A methionine on a helix of the target, a SUI1 domain-containing protein from Pseudobdellovibrionaceae, lay amid the site covered by the starting nanobody. Aliphatic and aromatic side chains adjoined it, bordered by lysines and glutamates.

Target sequence: MSGDNERKAFEAQQMLLIAEKKFVIVFRIEKNGRGGKTVTILDQLPAYDPFLKELTKELKAKCGVGGMHFIENGRGCIEIQGDKRDAIKKILDVKTIKYKGA

Starting nanobody sequence: EVQLVESGGRLVRTGGSLRLSCAASGFTFSSYVMGWFRQAPGKEREVVAAIYPGDGSKTHASFVKGRFTISRDNAKNTVYLQMNSLKPEDTAVYYCAALSSILTSSGQIEVYWGQGTQVTVSS

Predicted complex (target, then binder):
Amino acid sequence: MSGDNERKAFEAQQMLLIAEKKFVIVFRIEKNGRGGKTVTILDQLPAYDPFLKELTKELKAKCGVGGMHFIENGRGCIEIQGDKRDAIKKILDVKTIKYKGA
Amino acid sequence: EVQLVESGGRLVRTGGSLRLSCAASGFTFSSYVMGWFRQAPGKEREVVAAIYPGDGSKTHASFVKGRFTISRDNAKNTVYLQMNSLKPEDTAVYYCAALSSILTSSGQIEVYWGQGTQVTVSS
């Protein structure tokens, strides 16, 4: 009752952040622990699963690689195989989505 | 043309009640998350309540604590906020919003805002 209501209020706020582009994606490069492969991390996205899913799908398709998304600590995160920062930044620029970091 | 027109905001005493209305036009009302948001001077706009399409599930921010109830009348394309037990900290401009529940072709969420209605709660 109370917890479910609060979660949906949080979700509506996340939808608003997306609609108004009031967030800044933080880029990182990491070595994935499984096999040590390089991944591009997009961090600090709004925590709304449909948005993360569609953005991940577009990034995977346009970069030609695998990837995944998850929500952690109320923040969205996307992992894309390889170092695809330059390609992803171009996609985000077209979408007028702000970003920072390496 | 999409329009959201709020009404019902006024000055009331602590403990009083108000009912806000938001008349919507220019879009398929039943496919949007309808919500009430508020913004007090010097503060960020925050969600007060929302009502989802489909199952019509409702949510209210934790600070509401059972005092406010969102509802919708699809026949009138109108969303309401019943506000009871009002407190001075509820003083704000209250905005009606419609957020698309389905992402656009570009993967974005559309939002439409009303112009707001002022609610002032005196001590």

All structures and binding changes were computed from modelled interfaces, not measured. Numbering is sequential along each chain and follows no antibody scheme.

Initially, the binder's CDR3 covered this methionine, M15, with L99 and I109. Its CDR2 hydrogen-bonded to target N5, K8, A9 and E11, while framework F37 and W113 rested against target L16. Each design was built on and compared with the reference, the best design up to that point.

With S101G and S106T, written hereafter as S101->G and S106->T, predicted binding got worse. Binder S101 had grazed target M15 and Y48, and the S106 backbone had hydrogen-bonded to target K95. The variant could not be placed reliably, so loosening of CDR3 by glycine remained conjecture.

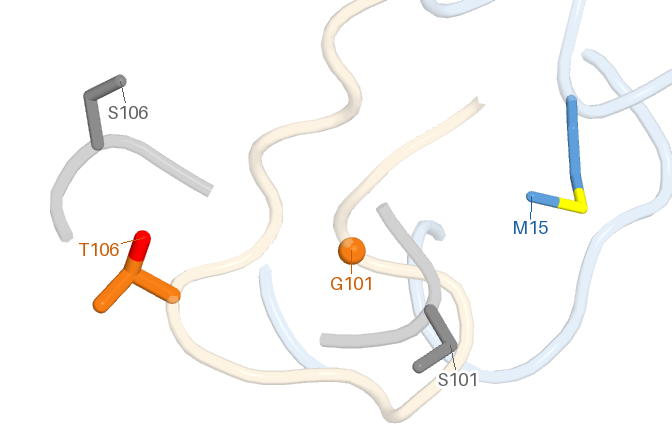
S101->G and S106->T near target M15, with old side chains gray, new ones orange and target residues blue. Each close-up shows one of several predicted models, with close polar atoms joined by dashes; the text goes by what most predictions agree on, which may be fewer bonds.

For the L103->I and I109->L variant, modelled binding deteriorated. Binder I103 added target Y48 and F51 to its contacts, and binder E44 gained a salt bridge to target K22. However, binder residues 109 and 99 lost target A19 and L16, respectively, which may have outweighed the gains.

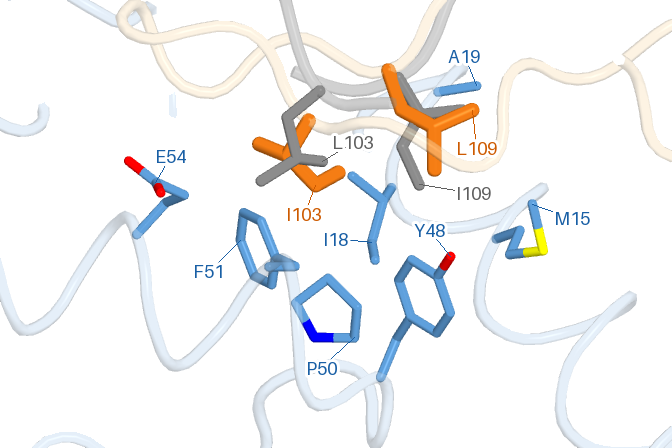
L103->I and I109->L among target M15, I18, A19, Y48, P50, F51 and E54.

Next, G107->L and I109->V were examined. They enhanced predicted binding, and this design became the reference. Where glycine had only skimmed target F51, binder L107 packed against F51, E54, L55 and K95, plausibly burying more nonpolar surface. Binder V109 fell short of target Y48 and S106 lost its hydrogen bond, while binder R45 gained a salt bridge to target E20.

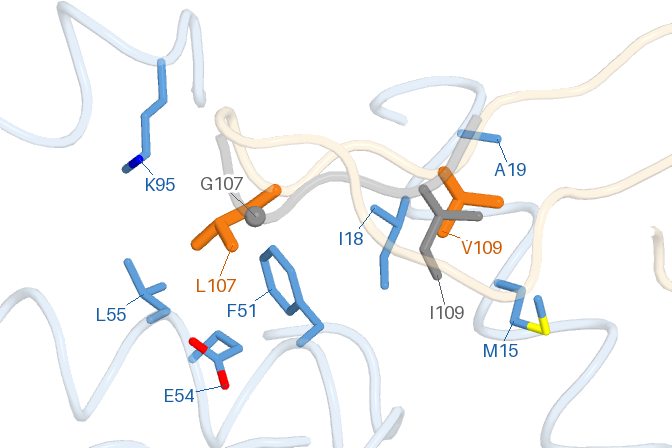
G107->L and I109->V with target M15, I18, A19, F51, E54, L55 and K95.

S100->W and Q108->M were predicted to leave the nanobody binding far less tightly. Binder Q108 had hydrogen-bonded to the backbone of target I18 and leaned on K21, whereas neither new side chain kept a consistent contact. The binder's R45 salt bridge also disappeared. Losing the glutamine amide or accommodating a bulky tryptophan could have been responsible.

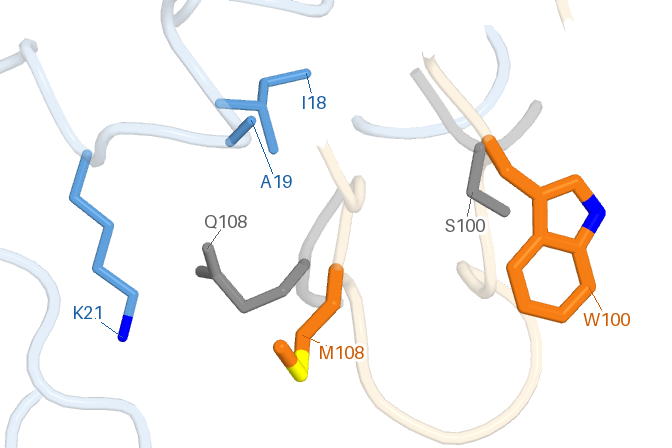
S100->W and Q108->M, shown with target I18, A19 and K21.

After Y52->F and S100->I, the binder was expected to hold on about as tightly as the reference, which was retained. Binder F52 still lay against target K8 but lacked the tyrosine's hydrogen bonds to E11 and the K8 backbone. Binder I100 found no lasting partner, although V33 settled against target M15.

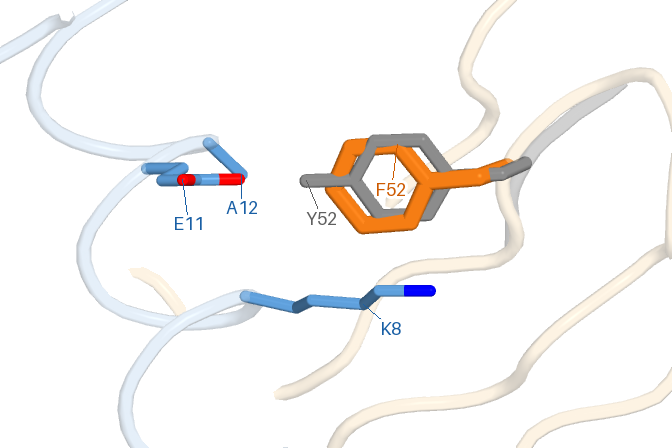
Y52->F beside target K8, E11 and A12.

The predicted interface for Y52->V and L107->A was far worse than the reference's, with no dependable binding pose. Both substitutions shortened contacting side chains, probably removing packing against target K8 and the F51 and L55 patch at once.

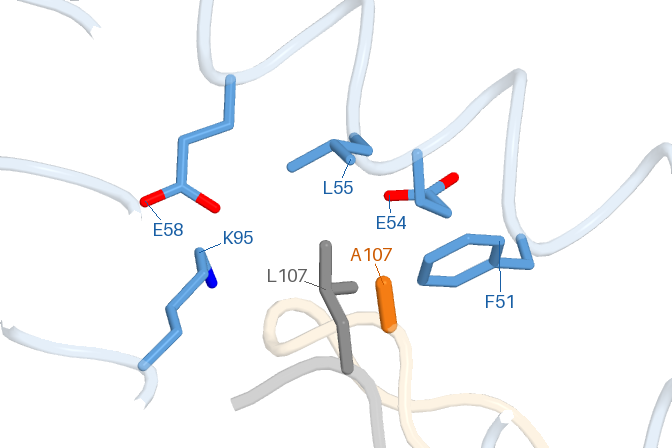
L107->A with target F51, E54, L55, E58 and K95.

When it came to L99->T and V109->E, computed binding got far worse, and the binder's placement was uncertain. The original side chains had together covered target M15, L16, I18 and A19. This nonpolar surface presumably offered little compensation for stripping water from a hydroxyl or carboxylate.

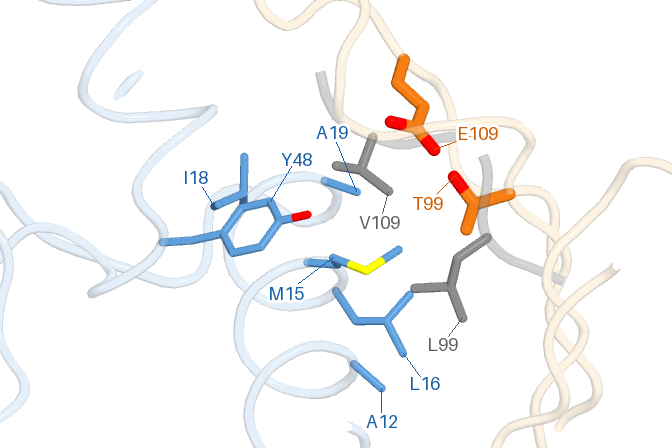
L99->T and V109->E around target M15, L16, I18 and A19.

For the Y52->F and S105->Y variant, predicted binding persisted essentially unchanged, and the reference stood. Binder F52 packed against target K8 and E11 without hydrogen bonds, while Y105 gave up the serine's faint contact with target K95. Binder V33 again met target M15. Both phenylalanine designs suggested that the hydroxyl of Y52 was dispensable.

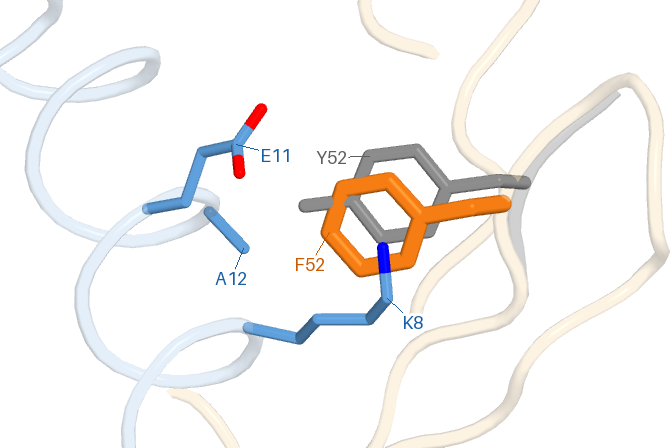
Y52->F with target K8, E11 and A12.

V33->L and V109->I were examined together. They enhanced modelled binding and were carried forward. In the binder's CDR1, L33 packed against target M15, which valine had scarcely reached, and I109 in CDR3 recovered target Y48. Fuller hydrophobic coverage apparently outweighed the loss of polar contacts, including the binder's R45 salt bridge.

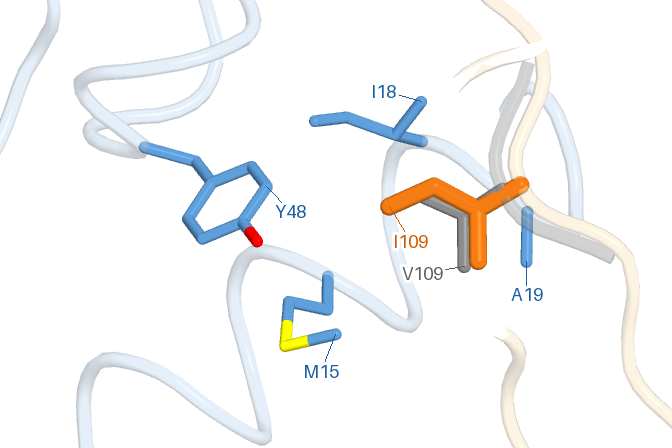
V109->I among target M15, I18, A19 and Y48.

In the prediction, T59->Y and I109->R left the nanobody binding far less tightly, without a credible pose. Binder T59 had fitted against target N5, K8 and A9, hydrogen-bonding to N5 and the A9 backbone. Tyrosine may have been too large there, while arginine would bring charge to the nonpolar patch around target M15.

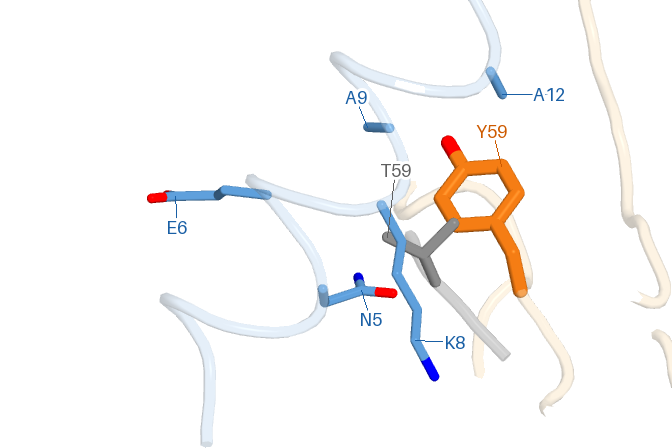
T59->Y near target N5, E6, K8, A9 and A12.

After L33->I and S101->P, the modelled binder held on more loosely than the reference. Binder I33 still met target M15, and P101, like serine, only brushed M15 and Y48. The contacts did not explain the decline.

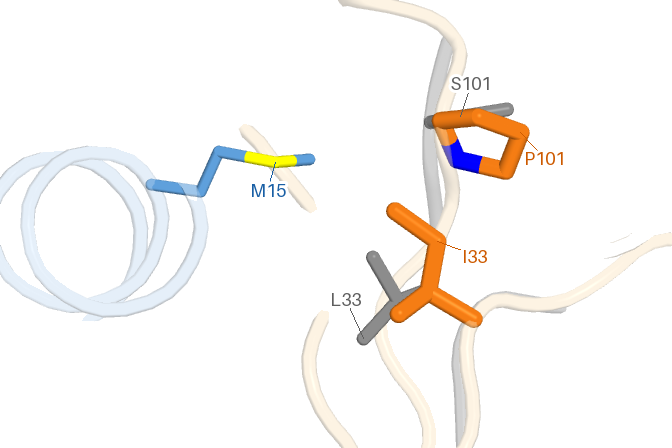
L33->I and S101->P beside target M15.

The computed interface for T59->Y and I109->D was far worse than the reference's, and no reliable pose emerged. Aspartate seemed as ill-suited as arginine to covering target M15, I18 and A19, but both designs shared binder Y59, so the cost of charge could not be separated out.

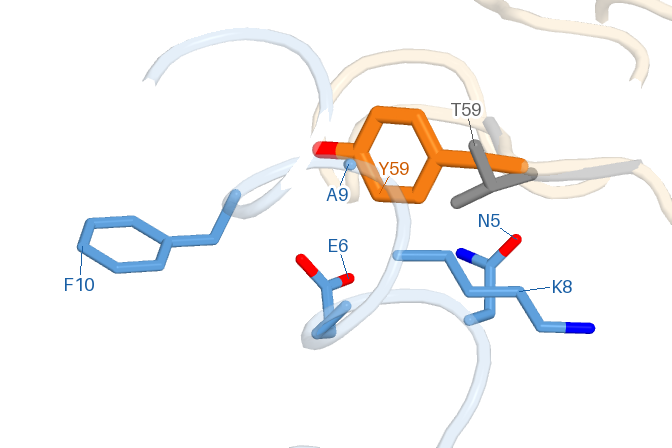
T59->Y overlaid on the earlier design's pose, with target N5, E6, K8, A9 and F10.

With L33->W and I109->V, predicted binding got far worse. Binder W33 still touched target M15, while V109 again lost target Y48. Because an earlier reference had accommodated that valine, the bulk of tryptophan was the likelier main cause.

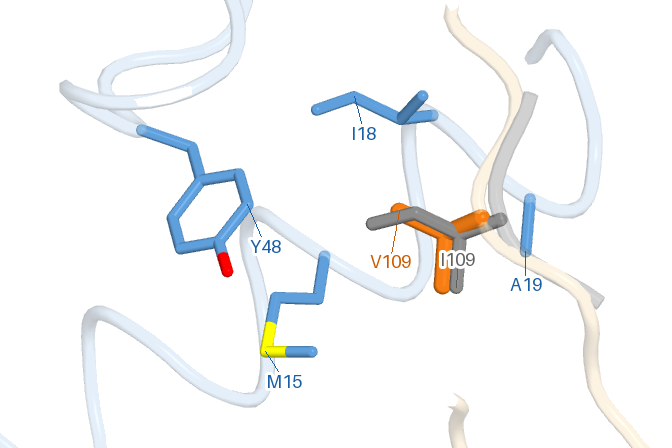
I109->V with target M15, I18, A19 and Y48.

For the Y52->H and L107->W variant, modelled binding deteriorated sharply. Binder W107 reached target I91 and I97 and hydrogen-bonded to E58, but binder H52 kept only a glancing contact with target K8. Binder L33 also left target M15, and T59 lost its bond to the target's N5 backbone. The wider contact at 107 may have come at the expense of fit elsewhere.

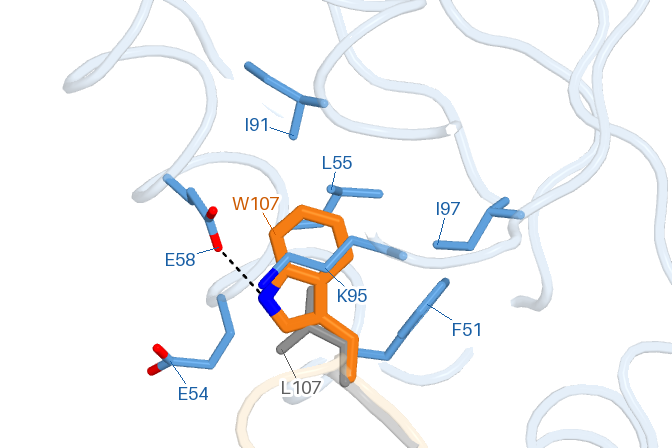
L107->W among target F51, L55, E58, I91, K95 and I97.

S57->D and L107->D were then examined, and they greatly diminished predicted binding. Binder D57 turned a hydrogen bond with target K8 into a salt bridge, and D107 paired with target K95. Yet D107 also lost packing against target L55 and sat near E54 and E58, where like-charge repulsion probably added to the cost.

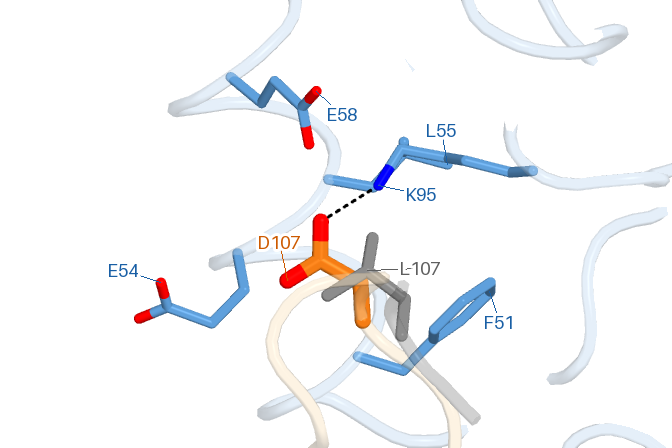
L107->D beside target F51, E54, L55, E58 and K95.

I102->T and V111->L were predicted to leave the nanobody binding more tightly, and both were kept. Binder residue 102 made no persistent contact in either form. Binder L111 extended from target A19 to L16 and E20, a plausible source of the gain, although W113 withdrew from L16. In CDR2, Y52 gained a hydrogen bond to the target's A12 backbone, while T59 lost its bond to A9.

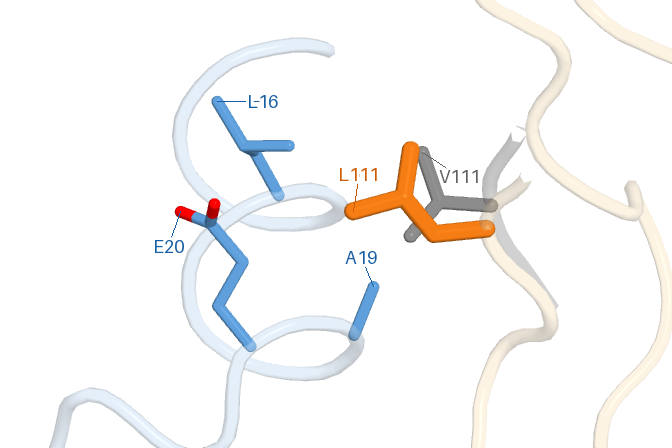
V111->L with target L16, A19 and E20.

This design was the best overall, carrying V33->L, I102->T, G107->L and V111->L. Its interface was confidently modelled, and its predicted binding was far better than the starting nanobody's.

Final sequence: EVQLVESGGRLVRTGGSLRLSCAASGFTFSSYLMGWFRQAPGKEREVVAAIYPGDGSKTHASFVKGRFTISRDNAKNTVYLQMNSLKPEDTAVYYCAALSSTLTSSLQIELYWGQGTQVTVSS

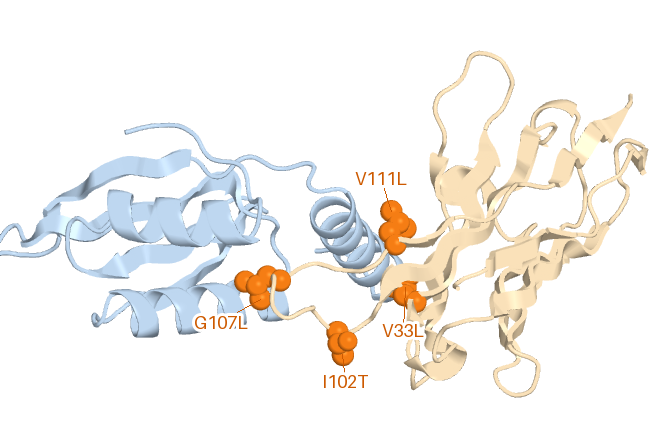
The final complex, with the target pale blue, the binder pale orange and side chains differing from the start as orange spheres.

Overall, the predictions favored medium-sized aliphatic side chains on two target patches, although paired substitutions left individual contributions inferred. Binder L33, L99, I109 and L111 covered the helix bearing target M15, L16, I18 and A19, while binder L103 and L107 covered the surface around target F51. At the polar margins, the favored binders kept tyrosine or phenylalanine at 52, a small hydrogen-bonding threonine at 59 and glutamine at 108. The predictions disfavored designs with charge at binder positions 107 or 109, tryptophan at 33, 100 or 107, tyrosine at 59, or glycine or proline at 101, even when new salt bridges or wider contacts appeared.